Scientist: The target is a phage XkdN-like protein from Exiguobacterium: MANQSLIEKLLKRQEEEVKVEVELKGLADTPFYVKLDKALYKELEKEASQTQGEKELPHSVYVERLDALVVVRSLHDHNENPVFTGELYEALGTWDATEIVKKVVTLAEELVIHQAAKECLGFIRLDKVKKENDALKN

The starting antibody Fv, numbered sequentially along each chain, is: VH: QVQLVQSGAEVKKPGASVKVSCKAFGYNFTRGTMHWVRQAPGQGLEWVGWIHLVLGQTRYAQKFQGRVTMTRDTSISTAYMELSRLRSDDTAVYYCARSLWINDELTVSWGQGTMVTVSS VL: DIQMTQSPSSVSASVGDRVTIACQASQTIYDQLNWYQQRPGKAPQLLIYKASTLQSGVPSRFSGSGSGTDFTLTINSLQPEDFATYYCQQRYELPSTFGGGTKLEIK

Colleague: All the structures and effects here come from computed predictions, not measurements.

Scientist: Is the effect of L:Thr28 to Pro with L:Leu94 to Gly on affinity positive, negative or null?

Colleague: Strongly negative, as predicted. In CDR-L1, L:Thr28 hydrogen-bonds to target Gln50 and touches Gln52, while L:Leu94 in CDR-L3 rests against target Gly93. The mutant can't be placed reliably. Proline restricts a backbone and glycine loosens it, so either could disturb its loop.

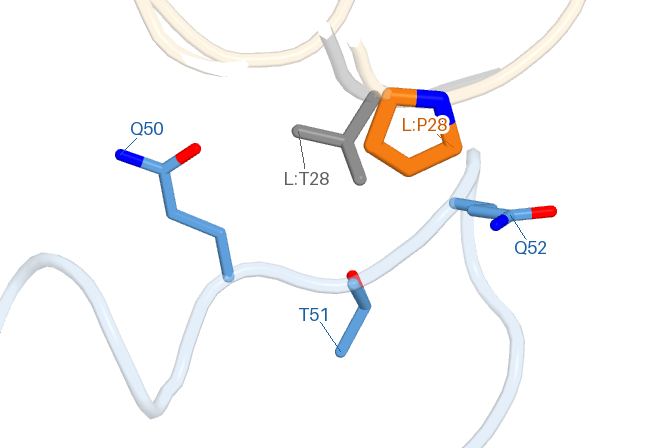
L:Thr28 to Pro is overlaid on the earlier pose near target Gln50 and Gln52, with the old side chain gray, the new one orange and target residues blue. In every panel, a dashed line is a polar contact in that particular model; only those that persist from model to model count as bonds in the text.

Scientist: Tell me whether the H:Trp101 to Leu mutant gains or loses affinity.

Colleague: It loses a great deal of predicted affinity. This CDR-H3 tryptophan lies against target Gly86, Glu87 and Trp95. The mutant's position is uncertain, but leucine is probably too small to cover that patch.

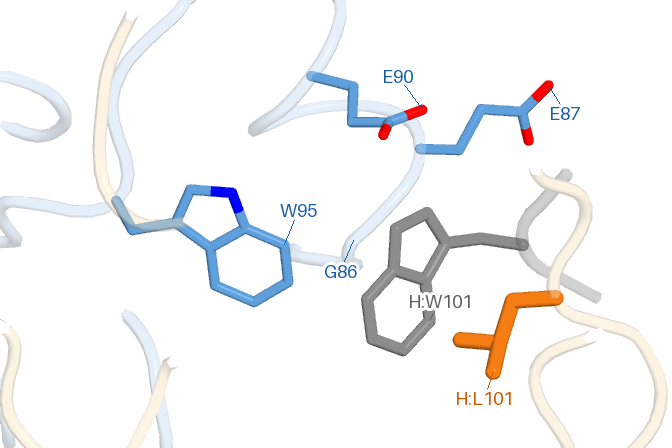
H:Trp101 to Leu is overlaid on the earlier pose beside target Gly86, Glu87, Glu90 and Trp95.

Scientist: What happens to binding if we go with L:Glu93 to Asn?

Colleague: It's predicted to improve greatly, and this becomes the baseline. The CDR-L3 glutamate only grazes target Gly93, whereas asparagine hydrogen-bonds to target Thr94. A neutral amide can both donate and accept hydrogen bonds, and shedding a negative charge may also suit this acidic stretch of the target.

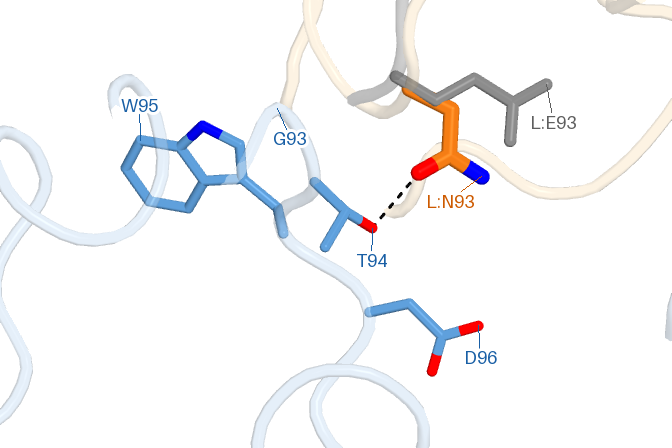
L:Glu93 to Asn is shown with target Gly93, Thr94, Trp95 and Asp96.

Scientist: Does binding get worse or better with H:Ser99 to Val, L:Thr28 to Ser and L:Tyr30 to Ser?

Colleague: Better, by the prediction, so all three join the baseline. In CDR-H3, H:Val99 trades serine's hydrogen bond to target Glu90 for packing. L:Ser28 keeps the bond to target Gln50 but leaves Gln52. L:Ser30 hydrogen-bonds to target Glu47, where tyrosine leaned on Glu47 and Gln50. Elsewhere, L:Gln32 gains a hydrogen bond to target Trp95, and H:Trp101 loses one to Glu90. No single mutation can take the credit.

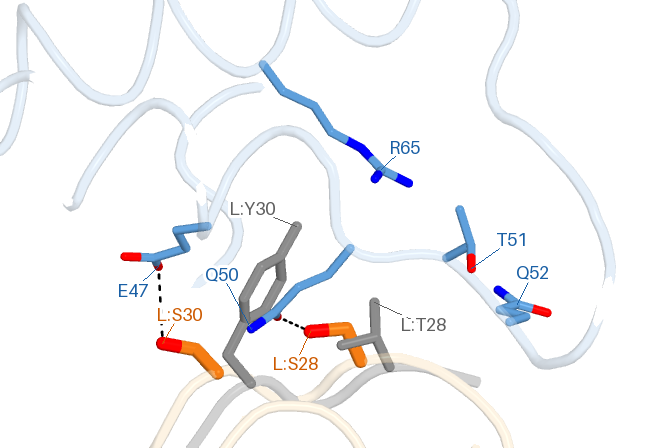
L:Tyr30 to Ser and L:Thr28 to Ser appear near target Glu47, Gln50 and Gln52.

Scientist: Could L:Ser28 to Gly cost the binder some of its grip?

Colleague: No, the modelled grip stays about the same, and the baseline keeps serine. Glycine gives up the hydrogen bond to target Gln50, but the backbone of L:Ser30 picks one up, which may compensate. H:Arg59 also bonds to the backbone of target Leu92, while nearing the similarly charged Lys103.

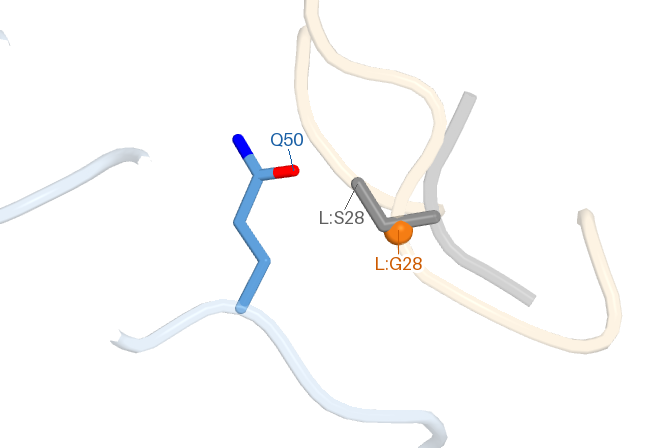
L:Ser28 to Gly is shown beside target Gln50.

Scientist: Is the combined effect of H:Gln57 to Val, L:Gln27 to Ser and L:Arg91 to Leu positive, negative or null?

Colleague: Negative for predicted affinity. The glutamines only brush the target, but L:Arg91 in CDR-L3 forms a salt bridge with target Glu90. Leucine instead makes a backbone hydrogen bond to target Tyr89. H:Thr33 and H:His35 also lose their hydrogen bonds to Glu90, while H:Trp50 and H:His52 close against it. Enclosing a carboxylate without its polar partners is a plausible cost, though the mutations aren't separated.

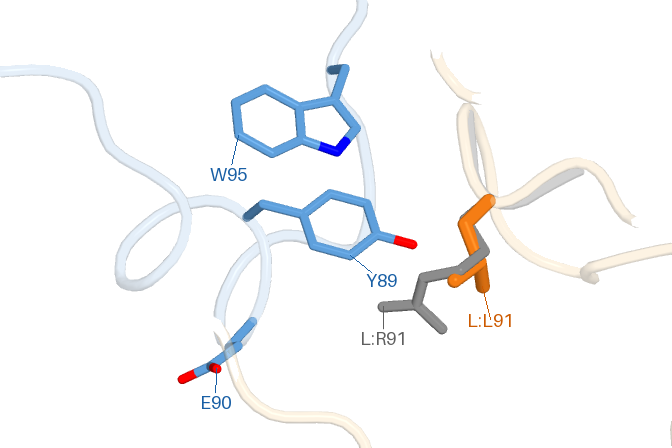
L:Arg91 to Leu is shown with target Tyr89, Glu90 and Trp95.

Scientist: Does the mutant with H:Trp101 to Phe and L:Arg91 to Asn gain or lose affinity?

Colleague: It's predicted to lose heavily. Both original residues meet target Glu90, one by packing and one by charge. A smaller ring and a short neutral amide might weaken both contacts, but there's no dependable structure to check.

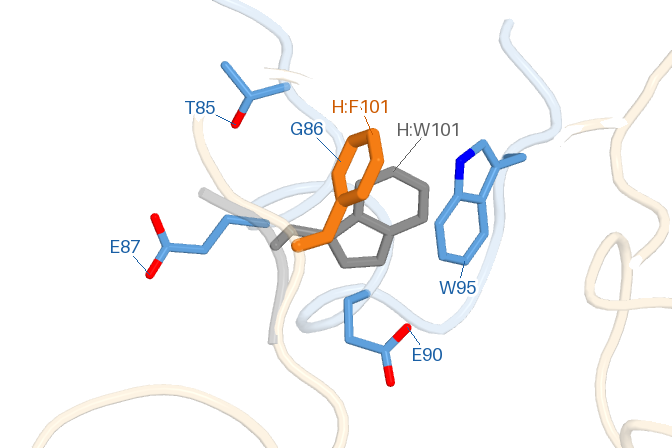
H:Trp101 to Phe is overlaid on the earlier pose near target Gly86, Glu87, Glu90 and Trp95.

Scientist: What happens with H:Thr33 to His, H:Trp101 to Tyr and L:Ser28 to Trp?

Colleague: Computed binding gets weaker. In CDR-H1, H:His33 touches target Glu90 and Ala91 but lacks threonine's hydrogen bond to Glu90. H:Tyr101 still reaches target Gly86 and Trp95, but no longer Glu87 or Glu90. L:Trp28 swaps a hydrogen bond for contact with target Glu47, Gln50 and Gln52. H:His35 and H:Val99 also let go of Glu90, so I suspect the combined losses around that glutamate.

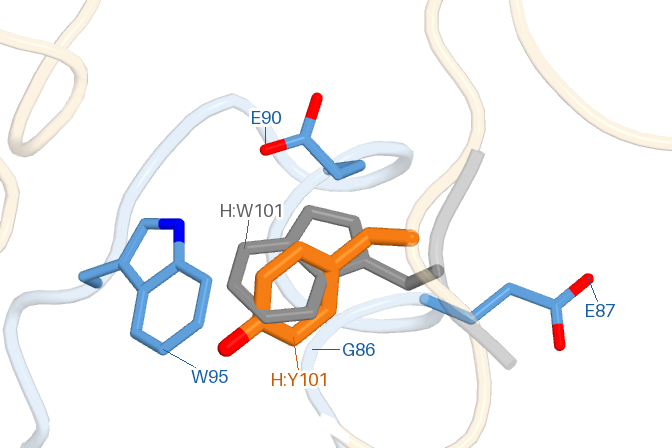
H:Trp101 to Tyr appears with target Gly86, Glu87, Glu90 and Trp95.

Scientist: Can you tell me whether binding gets worse or better with H:Asp104 to Glu?

Colleague: Most likely neither, by the prediction, so the baseline stands. This CDR-H3 aspartate has no lasting contact with the target. Glutamate, one carbon longer, reaches target Thr85 and hydrogen-bonds to the backbone of Gly86, yet those contacts bring no clear benefit here.

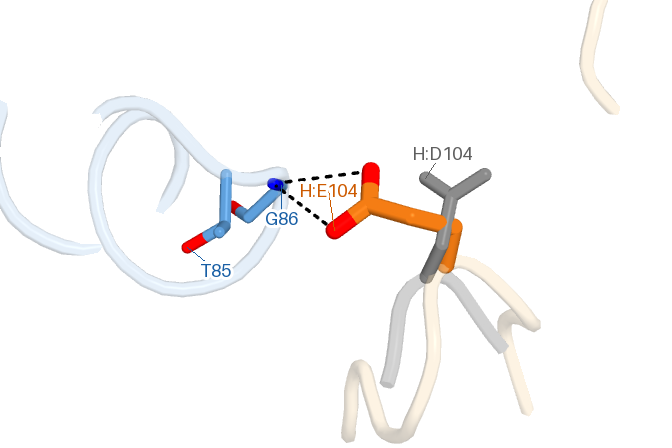
H:Asp104 to Glu is shown beside target Thr85 and Gly86.

Scientist: Could H:His52 to Arg, H:Asp104 to Glu and L:Ser28 to Tyr together cost some grip?

Colleague: Yes, the predicted grip loosens. H:Arg52 in CDR-H2 meets target Ala91 as histidine does, and H:Glu104 again reaches Thr85 and Gly86. L:Tyr28 lies against target Glu47 and Gln50, hydrogen-bonding to the former instead of the latter. Meanwhile, target Glu90 loses its bond from H:Thr33 and its contact with H:Trp101. Since H:Glu104 alone changes little, one or both bulkier replacements may be shifting the fit.

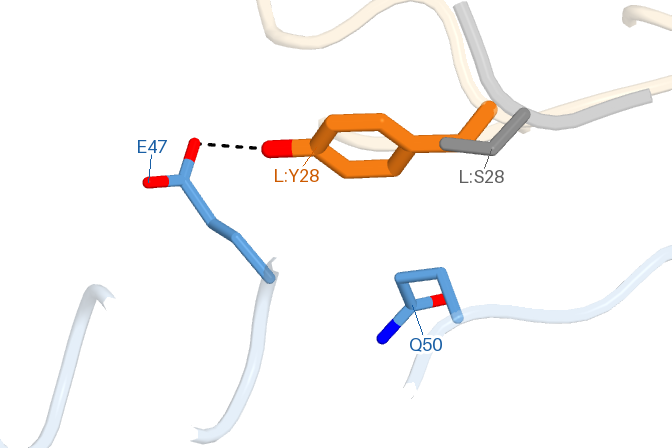
L:Ser28 to Tyr is shown with target Glu47 and Gln50.

Scientist: Is the effect of H:Thr33 to Tyr positive, negative or null?

Colleague: Strongly negative for computed affinity. Tyrosine still touches target Glu90, but its hydrogen bond goes to the backbone of Ala91. H:Val99 and H:Trp101 lose contact with Glu90, and H:His52 with Ala91. The large ring seems to push its neighbours off the target helix where a small threonine fits.

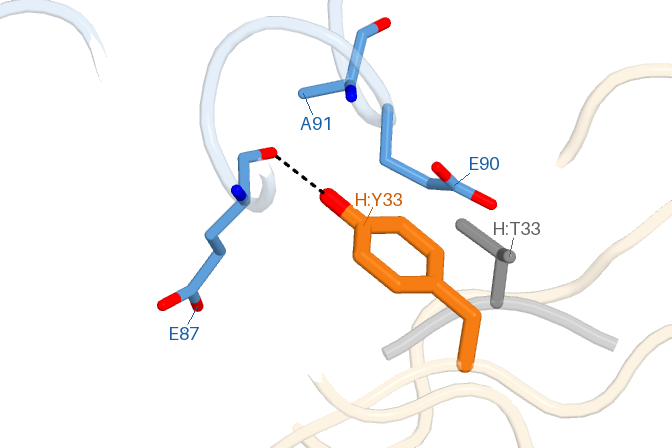
H:Thr33 to Tyr appears beside target Glu87, Glu90 and Ala91.

Scientist: Tell me whether H:Gln57 to Ser gains or loses affinity.

Colleague: Neither; predicted affinity is about unchanged, and glutamine stays. This CDR-H2 residue only skims target Ala91, and serine makes no consistent contact, so there's apparently little to lose.

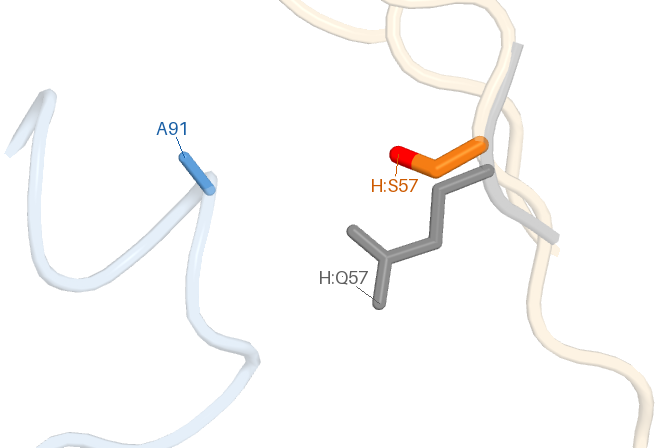
H:Gln57 to Ser is shown near target Ala91.

Scientist: What happens if we pair H:Asp104 to Glu with L:Ser28 to Thr?

Colleague: Predicted binding improves, and both enter the baseline. H:Glu104 again meets target Thr85 and the Gly86 backbone. L:Thr28, the starting residue, keeps serine's hydrogen bond to target Gln50 and also nestles against it. As the glutamate alone makes little difference, threonine's extra methyl probably helps, either by itself or in combination.

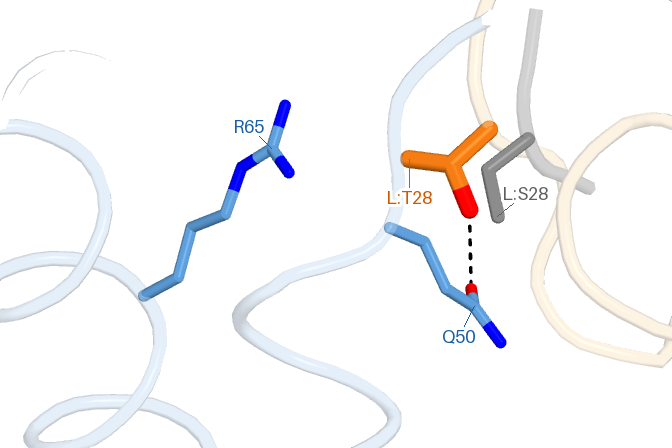
L:Ser28 to Thr is shown with target Gln50 and Arg65.

Scientist: Is binding worse or better with H:Arg31 to Tyr, L:Arg91 to Phe and L:Tyr92 to His?

Colleague: Far worse, in the prediction. H:Arg31 in CDR-H1 and L:Arg91 form salt bridges with target Glu87 and Glu90 respectively, while L:Tyr92 in CDR-L3 lies along Trp95 and Asp96. Losing both positive charges is a likely cause, but with three mutations and no trustworthy placement, that remains an inference.

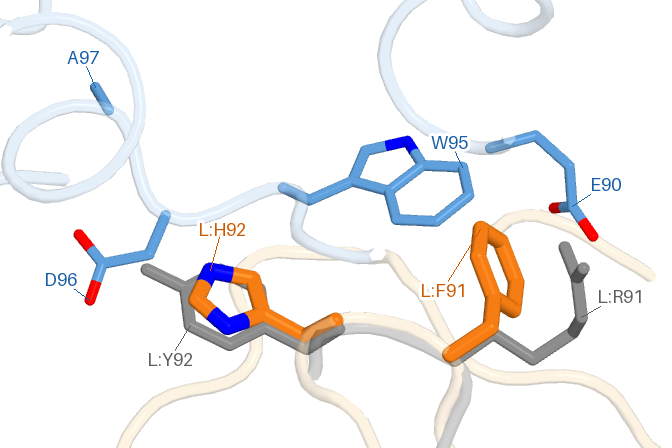
L:Tyr92 to His and L:Arg91 to Phe are overlaid on the earlier pose near target Glu90, Trp95 and Asp96.

Scientist: Could L:Tyr92 to Phe loosen the grip?

Colleague: No, the expected grip is much as before, and tyrosine stays. Phenylalanine preserves the backbone-to-backbone hydrogen bond with target Trp95 and the packing against Trp95 and Asp96, adding a backbone bond to Thr94. The hydroxyl therefore looks dispensable.

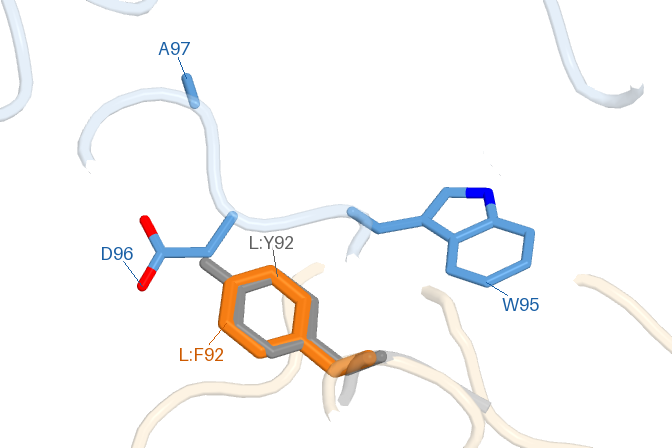
L:Tyr92 to Phe appears with target Trp95, Asp96 and Ala97.

Scientist: Is the effect of L:Gln32 to Phe with L:Arg91 to Ile positive, negative or null?

Colleague: Negative, as modelled. In CDR-L1, L:Phe32 sits against target Trp95 just as glutamine does. L:Ile91 hardly reaches Trp95 and can't form the salt bridge to Glu90. That loss is the likelier explanation, since every mutant lacking L:Arg91 fares worse, although none changes it alone.

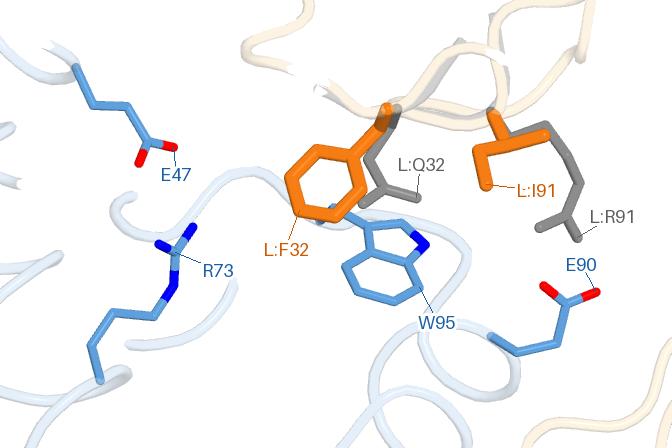
L:Gln32 to Phe and L:Arg91 to Ile are shown with target Glu47, Arg73, Glu90 and Trp95.

Scientist: Which design ranks highest overall?

Colleague: The baseline carrying H:Ser99 to Val, H:Asp104 to Glu, L:Tyr30 to Ser and L:Glu93 to Asn, which is predicted to bind far better than the start: VH: QVQLVQSGAEVKKPGASVKVSCKAFGYNFTRGTMHWVRQAPGQGLEWVGWIHLVLGQTRYAQKFQGRVTMTRDTSISTAYMELSRLRSDDTAVYYCARVLWINEELTVSWGQGTMVTVSS VL: DIQMTQSPSSVSASVGDRVTIACQASQTISDQLNWYQQRPGKAPQLLIYKASTLQSGVPSRFSGSGSGTDFTLTINSLQPEDFATYYCQQRYNLPSTFGGGTKLEIK

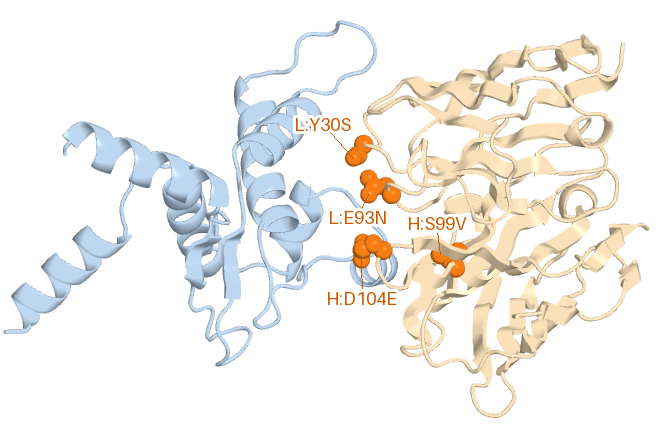
The whole final complex shows the target in pale blue and the binder in pale orange, with side chains that differ from the start as orange spheres.

Scientist: So what does this target want from a binder?

Colleague: The predictions favor surrounding target Glu90 with a positive charge at L:Arg91, hydrogen bonds from H:Thr33 and H:His35, and packing from H:Val99 and the broad ring of H:Trp101. Nearby, H:Arg31 pairs with target Glu87, and the rings of H:Trp50 and H:His52 cover Ala91.

Along the target loop from Gly93 to Asp96, they favor a neutral amide at L:Asn93, the clearest single gain. It sits between an aromatic residue, L:Tyr92 or Phe, and L:Leu94, both of which bond backbone to backbone with that loop. Small hydroxyl side chains at L:Thr28 and L:Ser30 suit target Gln50 and Glu47, and H:Glu104 reaches Thr85 and Gly86, though their gains appear only in combinations. H:Gln57 seems to matter little.

The predictions argue against shrinking H:Trp101, putting a bulky ring at H:Thr33 or removing the charge of L:Arg91. Extra contacts elsewhere don't appear to make up for stripping target Glu90 of its partners.